Designing a nanobody against an archaeal acylphosphatase

Target acylphosphatase: MQCNVKLYGIVQGVGFRERTRRMAKSLNLKGWVKNMKDGSVEAMIQGDPDSVEKLIQYCTSEIPNALVTDVKKRYVVEEEFDNFKIIK

Starting nanobody, numbered sequentially along the chain: QVQLVESGGGLVQAGGSLRLSCAASGSTNIINKAGWYRQAPGKERELVAAILGPDGTTYYADSVKGRFTISRDNAKNTVYLQMNSLKPEDTAVYYCAALLIGFFRVYWGQGTQVTVSS

Backbone model:
């Protein structure tokens, strides 16, 4: 399964991408996470469906000092990923 | 079901004060994080103030720093926005957004109108 996720709110400058990367690796998920110019965070998440949902829930509600007020998900065709990385 | 009920809006003269309240109902779970947003006619919704967790970390927009104070009362499961030294440019509909402990999404209130006359 592969899901594109856009997260809005207080999500930049709070360690969001690093916490997402660490949780993604612990869940054996692949893809990337990136800060967007509009202040949102975008992630591409590939792996086991239950693990993808766990990562989305973690990002939405469990990252310290973040406040996620809107989440937009889109399921997409799988690509080839070998890790989970932060894109600058 | 969880509902956020805002109150405390109204009409006030410039230089005056209002206190907005946002009470969570329909659950016994405590508010973990909360924010106040506002939207004036023809403008985008903007973040005004937030409490970002149980340690009391707060955020304020530059336009309200020193005038507005966000706080909470866990016993009443309520978040407050104390608004002092109000200006006509503070006129907007104010919305509260909150994440309750044990929940994985933010709930929004329906908004309360604040009107500051010169």
């Amino acid at each position: 399964m592969q899901c594109n996720v856009k997260l809005y709110g207080i999500v930049q400058g709070v360690g969001f991408r690093e916490r997402t990367r660490r949780m993604a690796k612990s869940l054996n998920l692949k893809g990337w996470v990136k800060n967007m110019k509009d202040g949102s965070v975008e992630a591409m998440i590939q792996g086991d469906p239950d693990s993808v949902e766990k990562l989305i829930q973690y990002c939405t509600s469990e990252i310290p000092n973040a406040l996620v007020t809107d989440v937009k998900k889109r399921y997409v065709v799988e690509e080839e990923f070998d890790n989970f990385k932060i894109i600058k | 079901q969880v509902q956020l009920v805002e109150s405390g809006g109204g009409l006030v003269q410039a230089g005056g004060s209002l206190r907005l309240s946002c009470a969570a109902s329909g659950s016994t779970n405590i508010i973990n994080k909360a924010g106040w947003y506002r939207q004036a006619p023809g403008k985008e919704r903007e973040l005004v103030a937030a409490i970002l967790g149980p340690d009391g970390t707060t955020y304020y927009a530059d336009s309200v720093k020193g005038r507005f104070t966000i706080s909470r009362d866990n016993a009443k499961n309520t978040v407050y926005l104390q608004m002092n030294s109000l200006k006509p440019e503070d006129t907007a509909v104010y919305y509260c957004a909150a994440l309750l402990i044990g929940f994985f999404r933010v709930y929004w209130g329906q908004g309360t109108q604040v009107t500051v006359s010169s």

All structures are predicted, and every outcome is computed from their interfaces rather than measured.

1. Problem: How does Val106→Leu, in the nanobody's CDR3, compare with the start? Solution: It underperforms in silico. Valine rests against target Thr69, whereas leucine leaves no reliable binding pose, perhaps because the longer side chain crowds that strand. The start remains the running best.

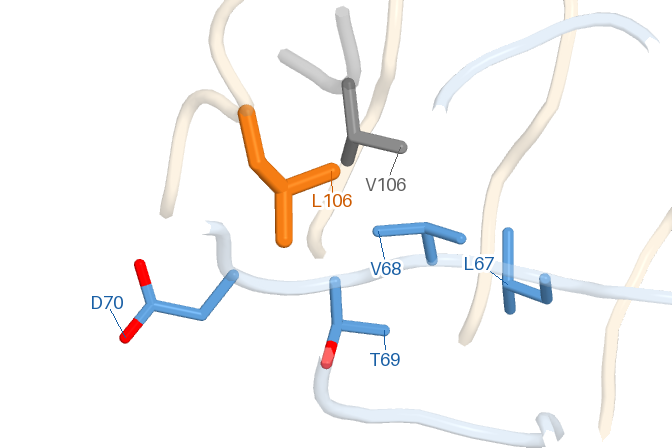
Val106→Leu near target Leu67 to Asp70, with the old side chain gray, the new one orange and target residues blue. Each close-up shows one of several predicted models, with close polar atoms joined by dashes; the description keeps to bonds found in a majority of the models.

2. Problem: What does Phe104→Thr do in CDR3? Solution: This design also underperforms in silico and is dropped. The phenyl ring lies against Gln57 on a target helix. Threonine is probably too short to replace it, and the pose becomes uncertain.

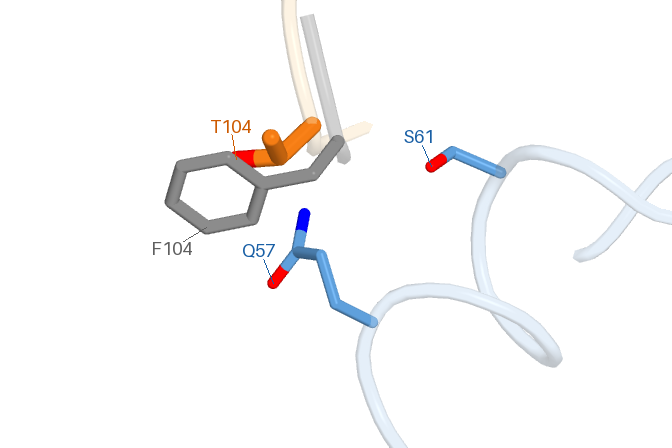
Phe104→Thr beside target Gln57 and Ser61.

3. Problem: How does CDR3 take Phe104→Arg/Arg105→Ser/Val106→Ala? Solution: The design outperforms the start in silico and becomes the running best. Long, polar Arg104 keeps the packing on target Gln57 and adds hydrogen bonds to it, one involving backbone. Position 105 still grazes target Thr60. Ala106 trades packing on target Thr69 for light contact with Leu67 through Thr69, while binder Lys33 stops packing on target Leu67. The new bonds plausibly help, but no swap is isolated.

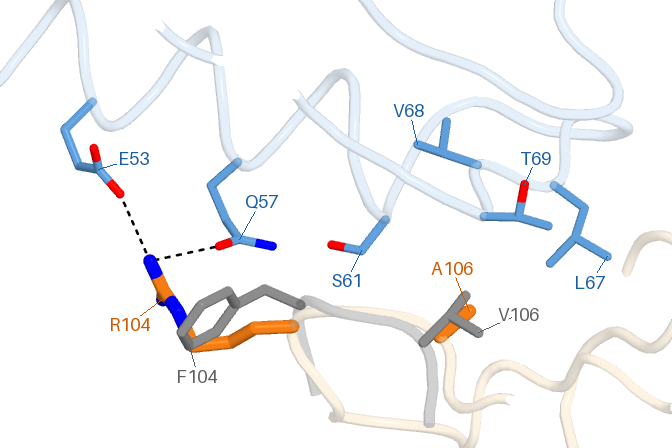
Phe104→Arg/Val106→Ala with target Glu53, Gln57, Ser61 and Leu67 to Thr69.

4. Problem: What follows from Gly53→Ala/Arg104→Asn, in CDR2 and CDR3? Solution: The pair heavily underperforms the running best in silico and is discarded. No dependable pose emerges. Gly53 has no stable target contact to lose, while asparagine may be too short to reproduce arginine's bonds to target Gln57. Either swap could contribute.

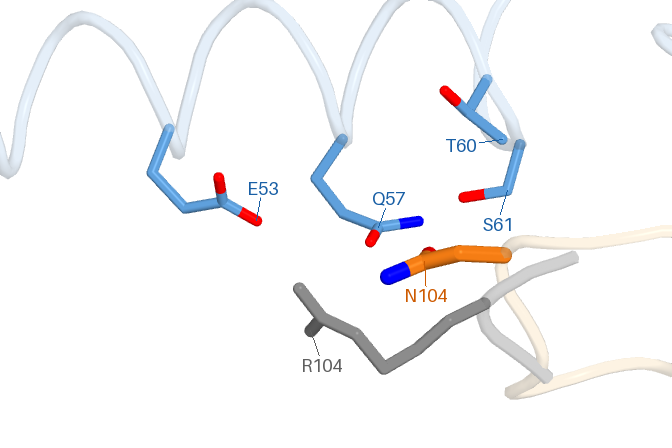
Arg104→Asn laid onto the earlier pose, near target Glu53, Gln57, Thr60 and Ser61.

5. Problem: How does Leu52→Gly fare in CDR2? Solution: It underperforms in silico by a wide margin, so leucine stays. Leu52 packs against Ile10 and Asn65 in two target loops. Glycine removes that nonpolar bridge and adds flexibility, which likely explains the unresolved pose.

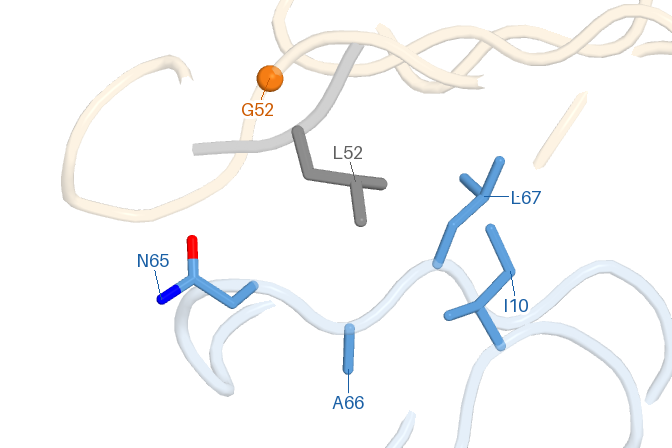
Leu52→Gly on the earlier pose, with target Ile10 and Asn65 to Leu67.

6. Problem: What is the effect of Phe103→Thr/Arg104→Glu in CDR3? Solution: In silico, the design greatly underperforms the running best, which stands. No trustworthy pose is found. Phe103 only brushes target Ser61, so suspicion falls more on shortening and reversing the charge of Arg104, the partner of target Gln57.

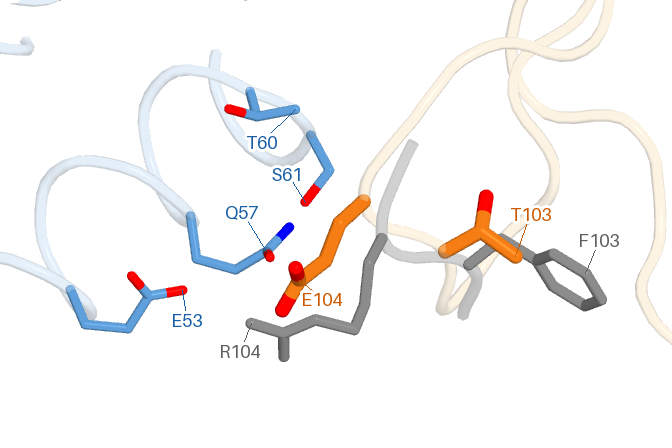
Phe103→Thr/Arg104→Glu on the earlier pose, near target Glu53, Gln57, Thr60 and Ser61.

7. Problem: What does Gly53→Ala do alone? Solution: It underperforms in silico and is not kept. Alanine gains faint contact with target Asn65, which does not explain the decline; the loop may need glycine's backbone freedom. Design 4's larger drop suggests that Asn104 carries an additional cost.

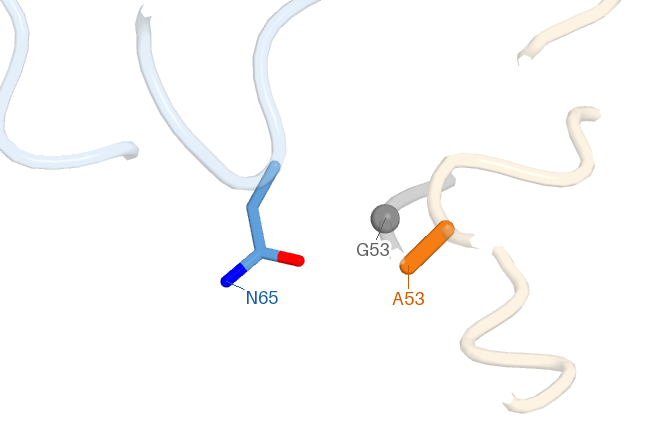
Gly53→Ala beside target Asn65.

8. Problem: How does Ile101→Arg/Arg104→Ser, in CDR3, compare? Solution: The running best holds, as this design underperforms in silico. Neither residue at 101 contacts the target consistently. Ser104 makes a backbone hydrogen bond with target Thr60, apparently a poor exchange for arginine's hold on Gln57, although Arg101 may also matter.

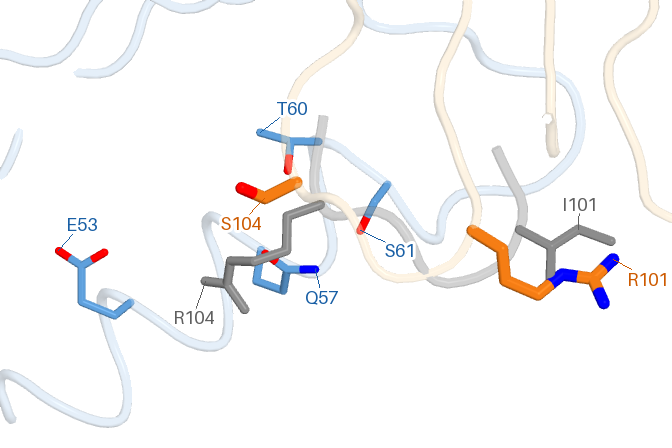
Ile101→Arg/Arg104→Ser with target Glu53, Gln57, Thr60 and Ser61.

9. Problem: What happens with Arg104→Gln? Solution: The swap sharply underperforms in silico, and arginine is retained. Glutamine can form hydrogen bonds but is shorter and uncharged. It makes no lasting target contact, and the pose shifts. This single swap suggests that polarity alone is insufficient to engage target Gln57.

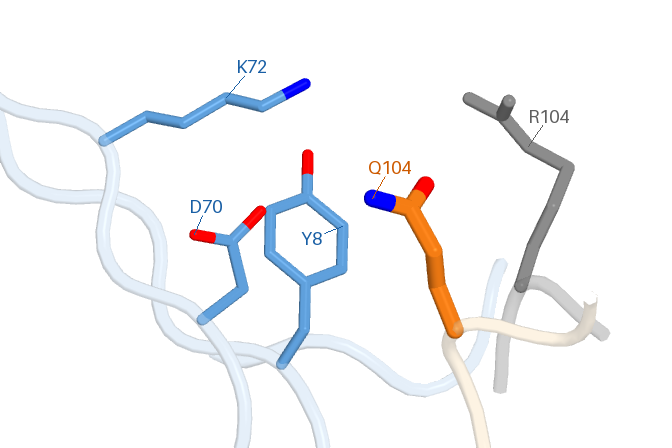
Arg104→Gln with the old binder laid onto the new pose, near target Tyr8, Asp70 and Lys72.

10. Problem: What comes of Lys33→His in CDR1? Solution: It underperforms the running best in silico and is set aside. Lysine hydrogen-bonds to the backbone of target Ile63 and Ala66, a natural role for an amine on a long tether. Histidine probably lacks the reach, and instead lies against target Leu67 and Thr69 in a different pose.

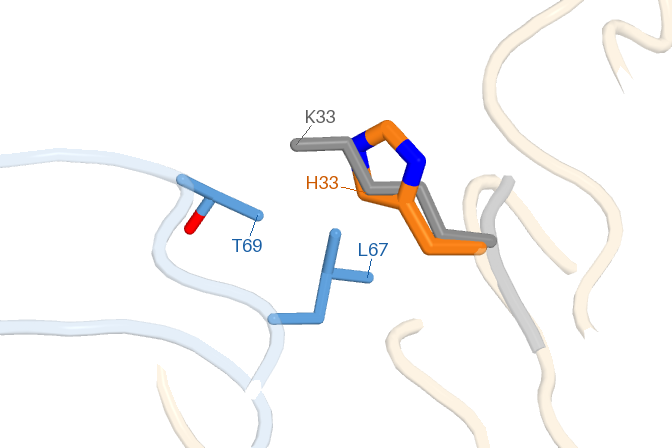
Lys33→His with the old binder laid onto the new pose, near target Leu67 and Thr69.

11. Problem: How does Leu52→Ile/Leu99→Arg/Ser105→Arg fare across CDR2 and CDR3? Solution: This design underperforms badly in silico, leaving the running best unchanged. Its pose is unreliable. Isoleucine reshapes the contact with target Ile10 and Asn65, and Arg99 puts a charge where leucine meets target Ser61. Both are likelier causes than Arg105, which the start already accommodates beside target Thr60.

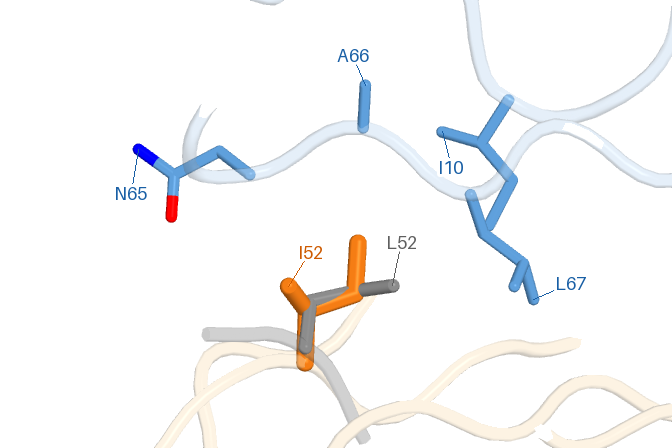
Leu52→Ile with target Ile10 and Asn65 to Leu67.

12. Problem: What does Ala34→Pro/Asp55→Arg/Phe103→Trp, one swap per CDR, produce? Solution: In silico it underperforms severely and goes no further. No convincing pose forms, although Ala34 only skims target Leu67, Phe103 only skims target Ser61, and Asp55 has no regular contact. The contacts explain little; proline may distort the backbone next to binder Lys33.

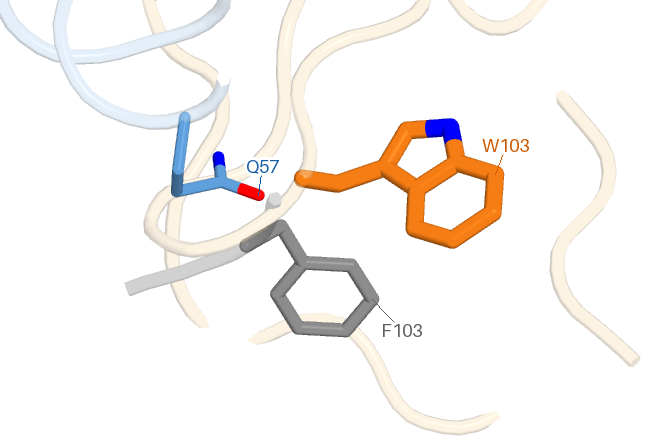
Phe103→Trp on the earlier pose, near target Gln57.

13. Problem: How does Gly35→Ala fare in CDR1? Solution: It outperforms the running best in silico and replaces it. Glycine lightly touches target Leu67, and alanine reaches Ile10 as well. Its methyl group may fill a small gap beside these hydrophobic residues or steady the binder's backbone.

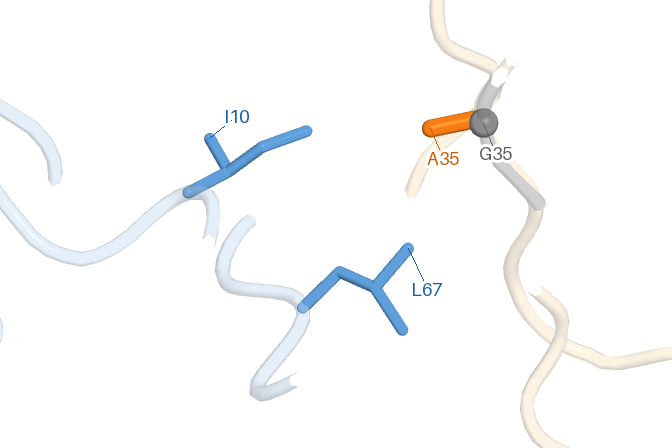
Gly35→Ala with target Ile10 and Leu67.

14. Problem: What results from Leu99→Asn/Ser105→Pro in CDR3? Solution: The design underperforms steeply in silico, and neither swap is kept. Asparagine replaces a nonpolar group packed on target Ser61, while proline constrains the loop near target Thr60. Either could account for the lack of a settled pose.

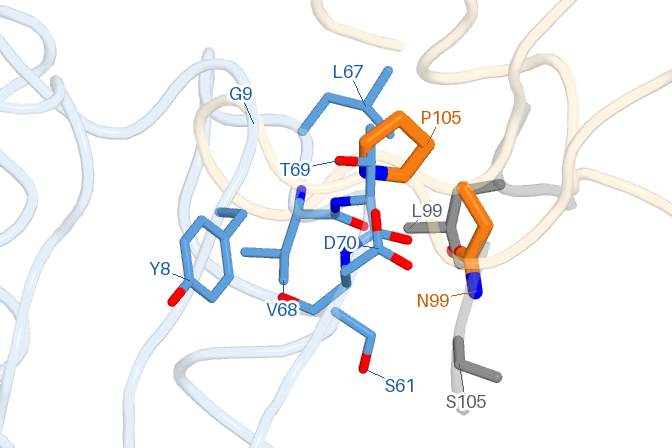
Leu99→Asn/Ser105→Pro on the earlier pose, with target Tyr8, Gly9, Ser61 and Leu67 to Asp70.

15. Problem: How does Ala35→Trp/Phe103→His, in CDR1 and CDR3, compare? Solution: It greatly underperforms in silico, so the running best stays. Trp35 packs on target Leu67 and Thr69, His103 loses touch with target Ser61, and the pose moves. Binder Lys33 and Leu47 gain packing on target Leu67, as does binder Tyr59 on target Ile10. However, binder Leu52 leaves target Ile10, and binder Trp108 loses its packing and backbone hydrogen bond at target Thr69. Tryptophan is probably too bulky here, though it is not tested alone.

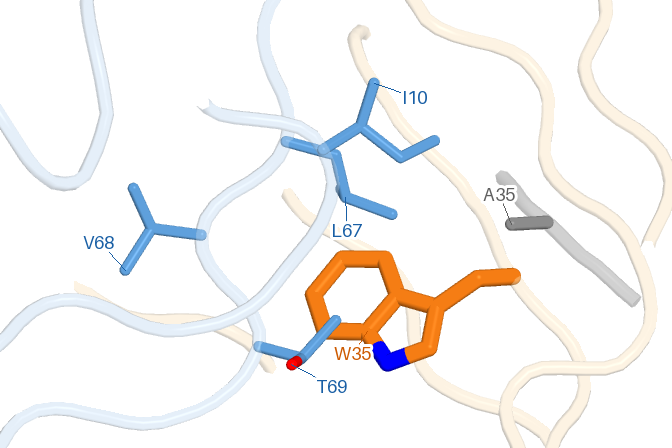
Ala35→Trp with target Ile10 and Leu67 to Thr69.

16. Problem: What does Phe103→Glu/Ser105→Arg do in CDR3? Solution: The pair outperforms the running best in silico and is carried forward. As before, position 103 just grazes target Ser61 and position 105 target Thr60, so the contacts do not explain the gain. Charged side chains may suit these peripheral positions, but neither swap can be credited alone.

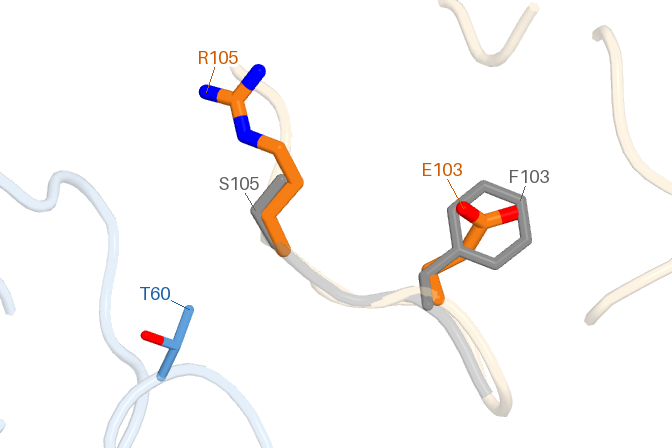
Phe103→Glu/Ser105→Arg near target Thr60.

Design 16 is the overall best, far outperforming the start in silico with a confidently predicted interface. Its net swaps are Gly35→Ala/Phe103→Glu/Phe104→Arg/Val106→Ala.

Final nanobody: QVQLVESGGGLVQAGGSLRLSCAASGSTNIINKAAWYRQAPGKERELVAAILGPDGTTYYADSVKGRFTISRDNAKNTVYLQMNSLKPEDTAVYYCAALLIGERRAYWGQGTQVTVSS

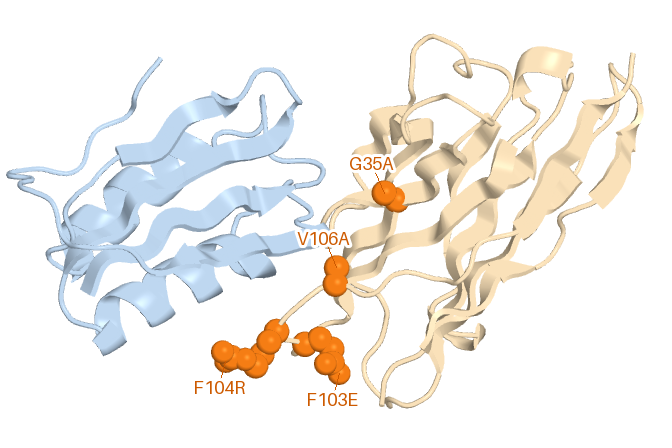
The final complex, with the target pale blue, the binder pale orange and side chains differing from the start as orange spheres.

Against this target, the predictions favor a binder that spans helix, loops and strand. At the target helix, they favor long, hydrogen-bonding Arg104 against Gln57 and nonpolar Leu99 against Ser61. At the target loops, they favor Lys33 reaching the backbone of Ile63 and Ala66, Leu52 covering Ile10 and Asn65, and framework Leu47 against Ile10. At the target strand, the framework aromatics Tyr37 and Trp108 pack on Thr69, and Trp108 also hydrogen-bonds to that residue's backbone and to Asp70; these framework roles are not tested by swaps.

Elsewhere on the binder, the predictions favor alanine at 35, glycine at 53 and a small residue at 106, and accept charges at 103 and 105. They disfavor shorter polar residues at 104, histidine at 33 and removing the side chain at 52. On evidence from combined swaps only, they also discourage bulk at 35, polar residues at 99 and proline at 34 or 105.